The starting design is an antibody Fv that sits against two helices and the neighbouring loops of the HMA domain of mercuric reductase from Shewanella putrefaciens. All structures and outcomes described here are computed predictions, unverified by measurement.

Target: MILLSIEGMTCPSCVAHVKEALDAIEGVNKVEISYENARATITTNGGVSVTVLIGAIEALGYIAK

Starting design: VH: QVQLVQSGAEVKKPGASVKVSCKASGYTLTDYAMHWVRQAPGQGLEWMGYIYPKDGAIKYNEKFKGKATMTSDTSASTAYMELSSLRSDDTAVYYCARGIEDDHNILDYWGQGTTVTVSS VL: DIVMTQSPSTLSASVGDRVTITCKASQSVFKYLAWYQQKPGKAPKLLISDSNKLQSGVPSRFSGSGSGTEFTLTISSLQPDDFATYFCQQEFAILLTFGQGTKLEIK

Predicted structure:
């Protein structure tokens, strides 16, 4: 289980875009996004690096940590 | 009814600055993102950035950082974009456009455009 | 950046024709694609959002389809009022990007 903070989500559709980007990554099983807490909780099969997850979020124009 | 009315055409010399206004009516300015999009003569549309007055979020296209400064005045229901250190290749029509409330990336209303001409 | 590529760049057609304009994205944007119409000297007008969601007041002869990386705008029976340039725009990434445009000329 990986926890990332996400800055820059200013609308409901921002959440949907992040979720779709992360769900599309091979090895990602479940994505939960908290708009209120600016956080993603990501369950993987263990073969997905944090760097890949951060990269996917940053490609949308947000800041992930 | 939603309407975005922009300031009039400007002719500038290289090195000058220009501030374009976009007055919003028919909605609450702070509830929606305001985008700026440019169109050089005979060219396509190029996104410059947005400001979201509700929380002060600003996002610039990296190409325009240092060139463009976006601000808003909620009491005047007006968004502004200032272009600095103008060059001839800044000649374009500049549009303001509103992002819809639940998806800032969809631009439902546009201003009429402001032509900025920079000639040496 | 997500690059949006339209084809064709220019399209000539007659009143009554069925017209199709294609937009390709350099990576999946899922369903998140908008279409705009721009007439000479005017601002763009939103026609379609979310790939196929027709905006209020837009004639039903306009339709959109596609998902992922490939999208189409279709005009089922071309009218004289449809002479314009059409742009796609991906709604997925915050760094909004537009296709280069397709100029629709009526023969």
């Amino acid at each position: 289980m990986i926890l990332l903070s996400i800055e820059g989500m200013t609308c409901p559709s921002c959440v949907a875009h992040v979720k779709e980007a992360l769900d599309a990554i091979e090895g990602v099983n479940k994505v939960e996004i908290s708009y209120e807490n600016a956080r993603a909780t990501i369950t993987t099969n263990g073969g997905v690096s944090v760097t890949v997850l951060i990269g996917a979020i940053e490609a949308l124009g947000y800041i992930a940590k | 009814q939603v309407q975005l009315v922009q300031s009039g055409a400007e002719v500038k010399k290289p090195g000058a600055s220009v501030k374009v206004s976009c007055k919003a009516s028919g909605y609450t300015l702070t509830d929606y993102a305001m985008h700026w999009v440019r169109q050089a003569p005979g060219q396509g549309l190029e996104w410059m950035g947005y400001i979201y007055p509700k929380d002060g979020a600003i996002k610039y296209n990296e190409k325009f950082k240092g060139k463009a400064t976006m601000t808003s005045d909620t009491s005047a229901s007006t968004a502004y974009m200032e272009l600095s250190s103008l060059r001839s290749d800044d000649t374009a029509v500049y549009y303001c456009a509103r992002g819809i409330e639940d998806d800032h990336n969809i631009l439902d209303y546009w201003g009429q455009g402001t032509t900025v001409t920079v000639s040496s | 950046d997500i690059v949006m590529t339209q084809s064709p760049s220019t399209l000539s057609a007659s009143v009554g024709d069925r017209v199709t304009i294609t937009c390709k994205a350099s990576q999946s944007v899922f369903k998140y694609l908008a279409w705009y119409q721009q007439k000479p000297g005017k601002a763009p007008k939103l026609l379609i959002s979310d790939s196929n969601k027709l905006q209020s007041g837009v004639p039903s002869r306009f339709s959109g389809s596609g998902s992922g990386t490939e999208f189409t705008l279709t005009i089922s029976s071309l009218q004289p009022d449809d002479f314009a340039t059409y742009f796609c725009q991906q709604e997925f990434a915050i760094l909004l990007t537009f296709g280069q445009g397709t100029k629709l000329e009526i023969k």

Numbering is sequential along each chain. Binder residues are marked VH or VL, and unmarked residues belong to the target.

The heavy chain covers the stretch from Thr10 to Ser13. VH Tyr52 rests on Thr10, VH His104 hydrogen-bonds to it, and the backbone of VH Asp102 holds Ser13. The light chain covers the helices, with VL Phe30, VL Tyr32 and VL Phe92 spread over His17, Glu20, Ala21 and Ala24, while VL Ile94 pairs its backbone with that of Leu60. Each candidate is made from and compared with the template, the best design so far.

True or false: VH Tyr52Asn with VL Phe30Val/Phe92Val would boost affinity. False; predicted affinity falls sharply. The three rings covered Thr10, the helix from His17 to Ala24, and Leu60. The candidate cannot be placed reliably, so its contacts are unknown, though the smaller side chains may cover too little surface.

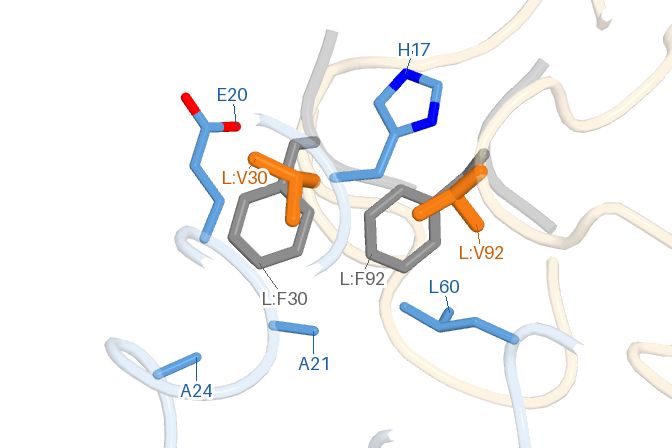
VL Phe92Val/Phe30Val near His17, Glu20, Ala21, Ala24 and Leu60, with old side chains gray, new ones orange and target residues blue. Only one of the repeated predictions is pictured each time, with dashes for its possible hydrogen bonds; the text goes by what most predictions agree on, which may be fewer bonds.

Does the VH Asp55Glu variant bind less well than the template? No, it is predicted to bind better, and it becomes the template. In CDR-H2, aspartate only grazed Thr10. Glutamate lies against it and hydrogen-bonds to Tyr35, presumably reaching further with its extra methylene, although VL Ile94 loses contact with Tyr62.

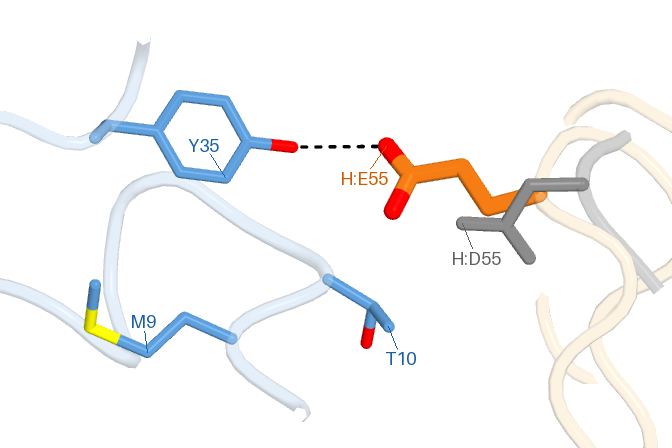
VH Asp55Glu beside Met9, Thr10 and Tyr35.

Would you say VH Asp103Asn tends to improve or spoil binding? In the prediction it does neither, and the template stays. Acid and amide both rest against Ser13, suggesting that this CDR-H3 contact does not need a charge.

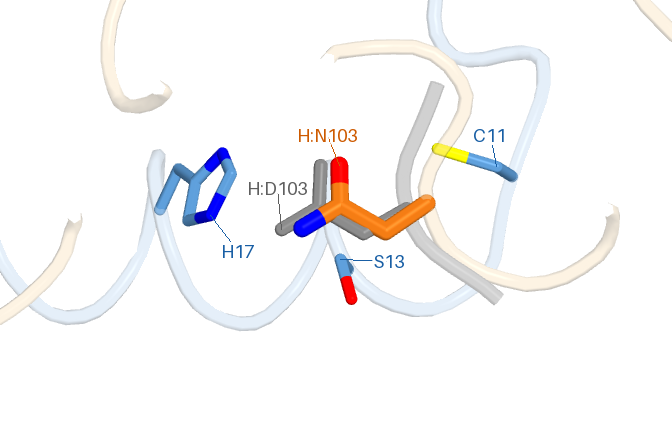
VH Asp103Asn beside Cys11, Ser13 and His17.

Is VH His104Asp harmful or helpful to the complex? Harmful, as modelled. Aspartate keeps histidine's hydrogen bond to Thr10 and its contact with Cys11, but VH Glu55 slips off Thr10. Another negative charge may be unwelcome in an already acidic CDR-H3.

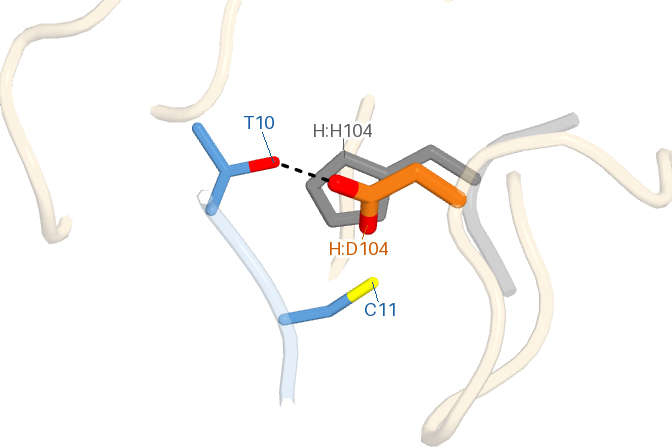
VH His104Asp beside Thr10 and Cys11.

True or false: VH Glu55Tyr with VL Tyr32Ala/Phe92Leu would raise affinity. False; computed affinity drops steeply. VH Tyr55 keeps the contacts with Thr10 and Tyr35, and VL Leu92 still meets His17 and Leu60, though without the backbone bond to His17. VL Ala32, in CDR-L1, hardly reaches His17 and has no hydroxyl to bond with Glu20. That loss is a plausible cause, but it is not tested alone.

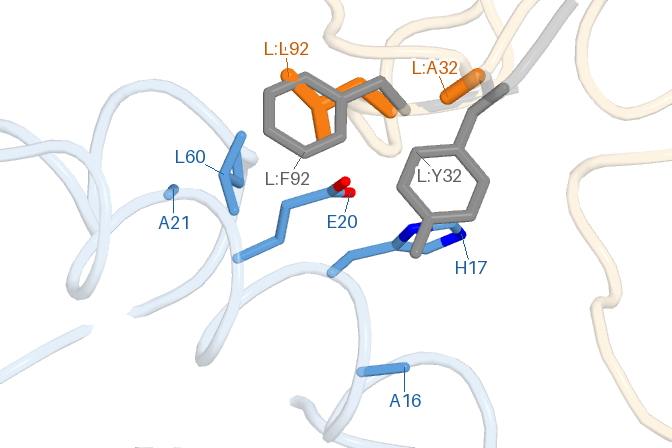
VL Phe92Leu/Tyr32Ala beside Ala16, His17, Glu20, Ala21 and Leu60.

Does VL Leu95Tyr weaken binding relative to the template? No, predicted binding improves, and the change is carried forward. Leucine at this CDR-L3 position had no lasting contact with the target. The longer tyrosine reaches Gly61, where the lack of a side chain leaves backbone open to a ring, and VL Ile94 regains Tyr62.

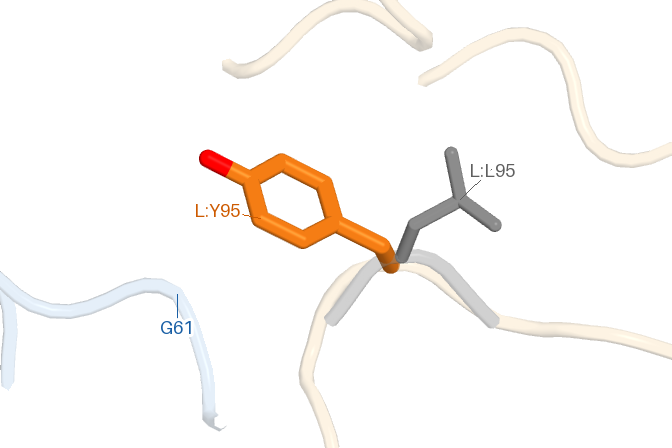
VL Leu95Tyr beside Gly61.

Can you tell whether VH His104Gln improves or spoils binding? It is predicted to do neither and is not kept. Glutamine gives up the ring's close fit against Thr10 and Cys11 but preserves the hydrogen bond to Thr10, so a neutral polar group seems sufficient.

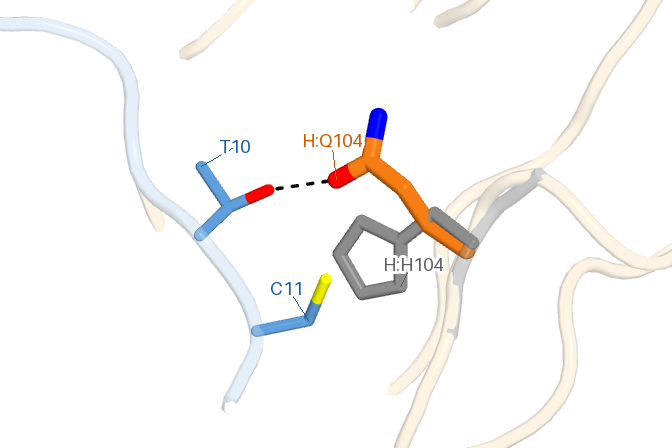
VH His104Gln beside Thr10 and Cys11.

Is VH His104Tyr harmful or helpful? Very harmful, by the prediction. Tyrosine lies against Thr10 and Cys11 as histidine did, but the hydrogen bond is gone. Set beside glutamine, this suggests that the bond matters more than a ring, although tyrosine's bulk may also hurt.

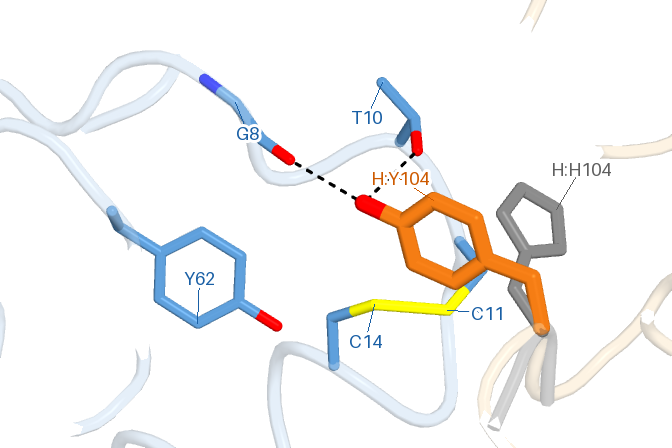
VH His104Tyr beside Gly8, Thr10, Cys11, Cys14 and Tyr62.

True or false: VL Tyr95His would boost affinity. False; modelled affinity stays level, and tyrosine remains. Histidine loses the Gly61 contact at no evident cost, so that contact alone does not explain tyrosine's advantage over leucine.

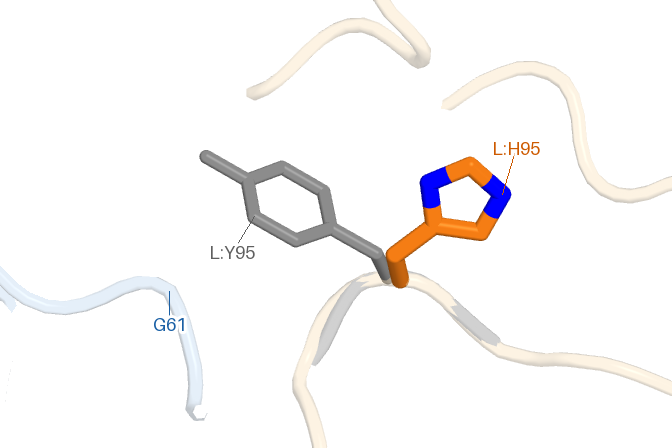
VL Tyr95His beside Gly61.

Does VH Glu55Ala/Ile106Val with VL Phe92Leu bind less well than the template? No, about as well in the prediction, so the template stands. VH Ala55 only brushes Thr10, VH position 106 makes no lasting contact either way, and VH Lys59 loses its bond to Gly61. VL Leu92 touches His17 and Leu60 but gives up the backbone bond and Ala21, which VL Phe30 picks up. The contacts do not show why these losses cost so little.

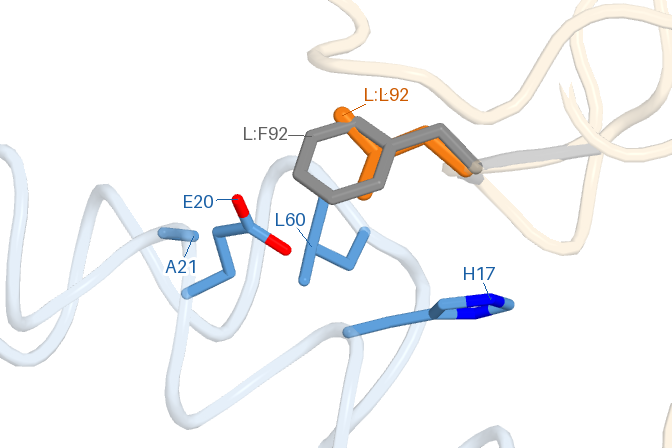
VL Phe92Leu beside His17, Glu20, Ala21 and Leu60.

Would you expect VH Tyr52Leu/Glu55Phe with VL Glu91Asn to improve or spoil binding? It spoils predicted binding badly. VH Leu52 still meets Thr10, whereas VH Phe55 loses it. VL Asn91 gains a backbone hydrogen bond to His17, which the glutamate scarcely reached. This modest exchange does not account for so large a fall.

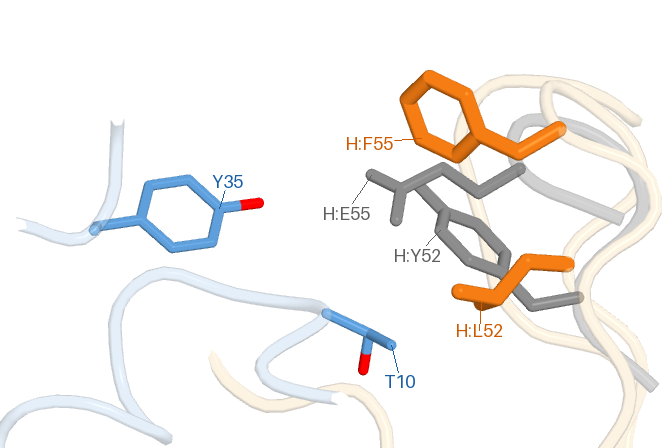
VH Glu55Phe/Tyr52Leu beside Thr10 and Tyr35.

Is VH Asp102Gly harmful or helpful to the complex? Neither; it is computed to be roughly neutral and is not adopted. A contact with Pro12 disappears, but both hydrogen bonds to Ser13 survive because they use the binder's backbone. VH Asp103 adds its own bond to Ser13.

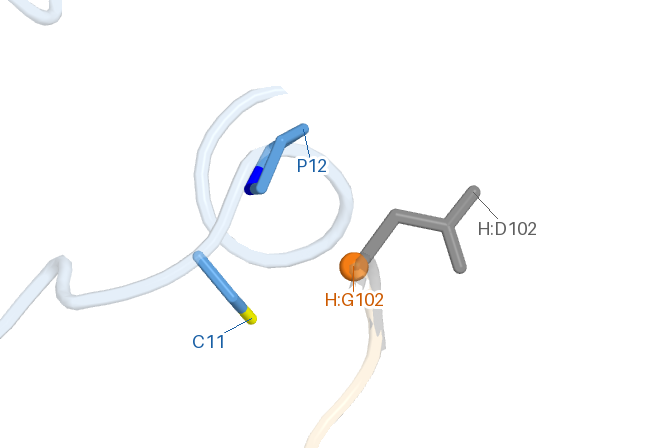
VH Asp102Gly beside Cys11 and Pro12.

True or false: VL Phe30Leu/Phe92Leu/Ile94Pro would increase affinity. False; expected affinity is far lower, and no dependable bound arrangement emerges. The two rings covered the helical face, and VL Ile94 bonded to Leu60 while touching Gly61 and Tyr62. Proline lacks a backbone NH and restricts loop shape, so it may disrupt that pairing, but its effect is not isolated.

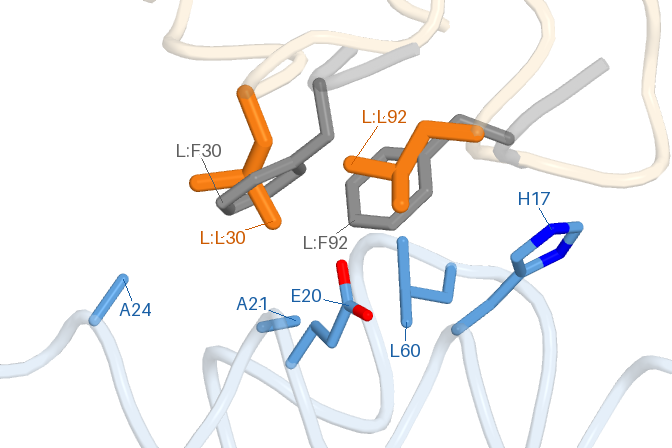
VL Phe92Leu/Phe30Leu beside His17, Glu20, Ala21, Ala24 and Leu60.

Does VH Asn105Arg with VL Phe30Arg/Phe92Glu bind less well than the template? Yes, less well, as modelled. VH Arg105 reaches Cys14, His17 and Tyr62, where asparagine only skimmed His17, and VL Arg30 forms a salt bridge with Glu20. However, the phenylalanines' contacts with Ala21 and Ala24 vanish, and VH Glu55 leaves Thr10. The new polar contacts may not repay the cost of stripping water from charged groups.

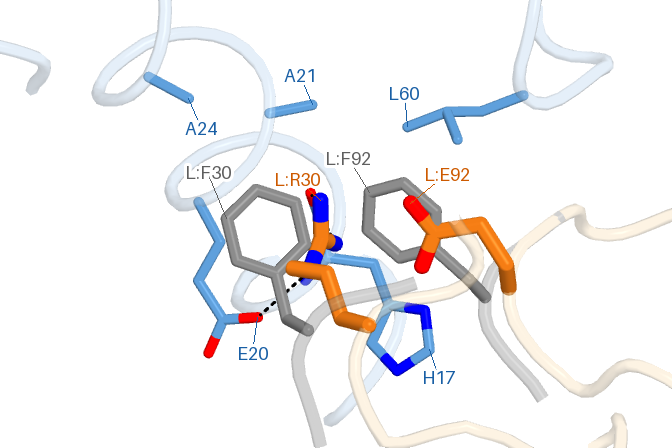
VL Phe92Glu/Phe30Arg beside His17, Glu20, Ala21, Ala24 and Leu60.

Do you think VH Asp103Phe/His104Phe with VL Glu91Asn improves or spoils binding? It is predicted to spoil it severely. VH Phe103 leaves Ser13, and VH Phe104 keeps Cys11 but loses the bond to Thr10. Although VL Asn91 gains a backbone bond to His17, the binder shifts, CDR-H2 comes off Thr10, and VH Asp102 loses its backbone pairing with Ser13. The polar residues of CDR-H3 may help seat the whole heavy chain.

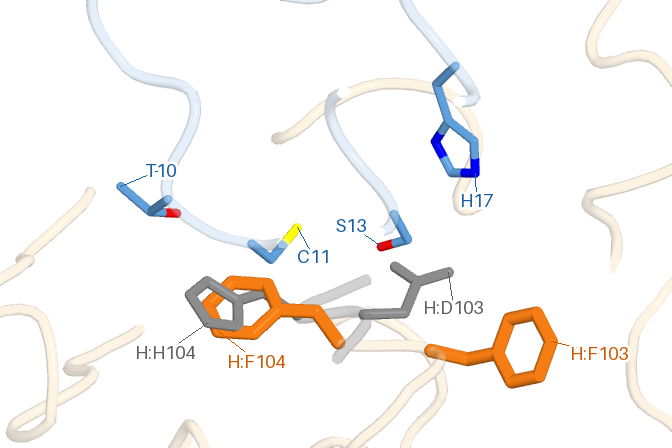
VH Asp103Phe/His104Phe beside Thr10, Cys11, Ser13 and His17.

Is VH Tyr52Ile/His104Gln with VL Phe92Leu harmful or helpful? Helpful in the prediction, and this candidate becomes the template. VH Ile52 takes over the ring's contact with Thr10, and VH Gln104 keeps the hydrogen bond there. VL Leu92 holds His17 and Leu60, leaving Ala21 to VL Phe30, while VL Tyr95 loses Gly61. Branched isoleucine may suit threonine's methyl group, but it is never tried alone, so the gain belongs to the combination.

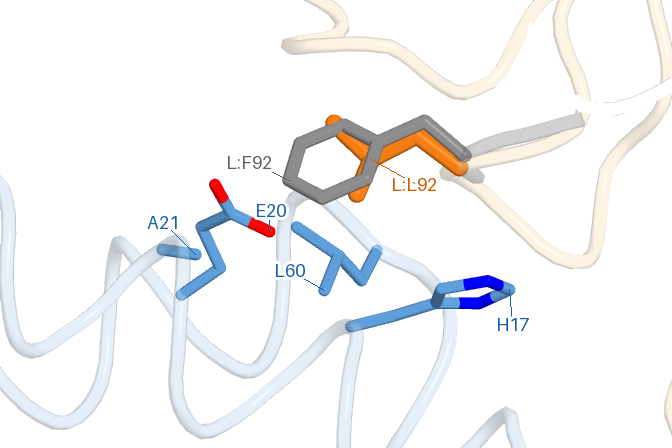
VL Phe92Leu beside His17, Glu20, Ala21 and Leu60.

True or false: VH Glu101Val/Asp102Met with VL Leu92Thr would boost affinity. False; predicted affinity goes far down. VH position 101 stays at the fringe of Cys11 and Pro12, and VH Met102 keeps the backbone bonds to Ser13 while adding contact with Pro12. VL Thr92, shorter and more polar than leucine, nearly loses His17 and Leu60, a plausible but unproven cause.

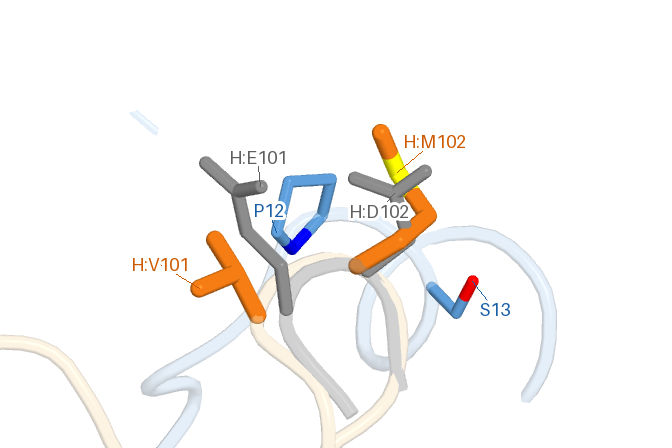
VH Asp102Met/Glu101Val beside Pro12 and Ser13.

The best design carries VH Tyr52Ile/Asp55Glu/His104Gln and VL Phe92Leu/Leu95Tyr. It is predicted to bind far better than the start, and its interface is modelled with confidence.

Final design: VH: QVQLVQSGAEVKKPGASVKVSCKASGYTLTDYAMHWVRQAPGQGLEWMGYIIPKEGAIKYNEKFKGKATMTSDTSASTAYMELSSLRSDDTAVYYCARGIEDDQNILDYWGQGTTVTVSS VL: DIVMTQSPSTLSASVGDRVTITCKASQSVFKYLAWYQQKPGKAPKLLISDSNKLQSGVPSRFSGSGSGTEFTLTISSLQPDDFATYFCQQELAIYLTFGQGTKLEIK

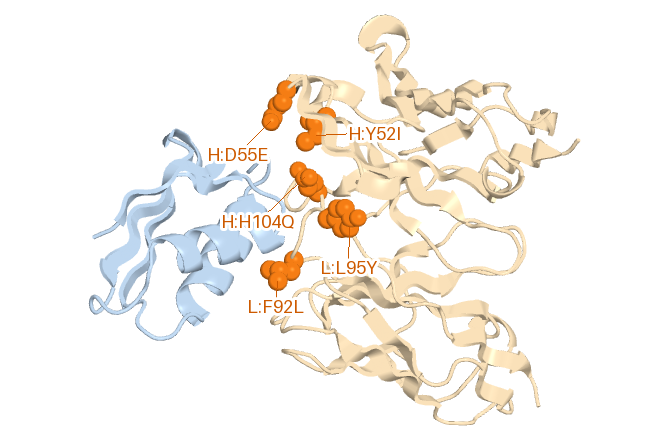
The final complex, with the target pale blue, the binder pale orange and side chains that differ from the start as orange spheres.

Around Thr10, the predictions favor a neutral hydrogen-bonding side chain at VH 104, either glutamine or histidine, with isoleucine or tyrosine at VH 52. Ser13 is held by the backbone of VH 102, whose side chain seems dispensable, and by a small polar residue at VH 103. Glutamate is favored over aspartate at VH 55, and tyrosine over leucine at VL 95, though neither is among the final design's steady contacts.

Along the helices, the predictions favor mostly hydrophobic cover: phenylalanine at VL 30 over Ala21 and Ala24, tyrosine at VL 32 bonding to Glu20, leucine or phenylalanine at VL 92 between His17 and Leu60, and isoleucine at VL 94 with its backbone free to pair with Leu60. They disfavor aspartate or tyrosine at VH 104. On the weaker evidence of combined changes, they also warn against small or charged replacements for the light chain's contact residues, proline at VL 94, and phenylalanines at the polar tip of CDR-H3.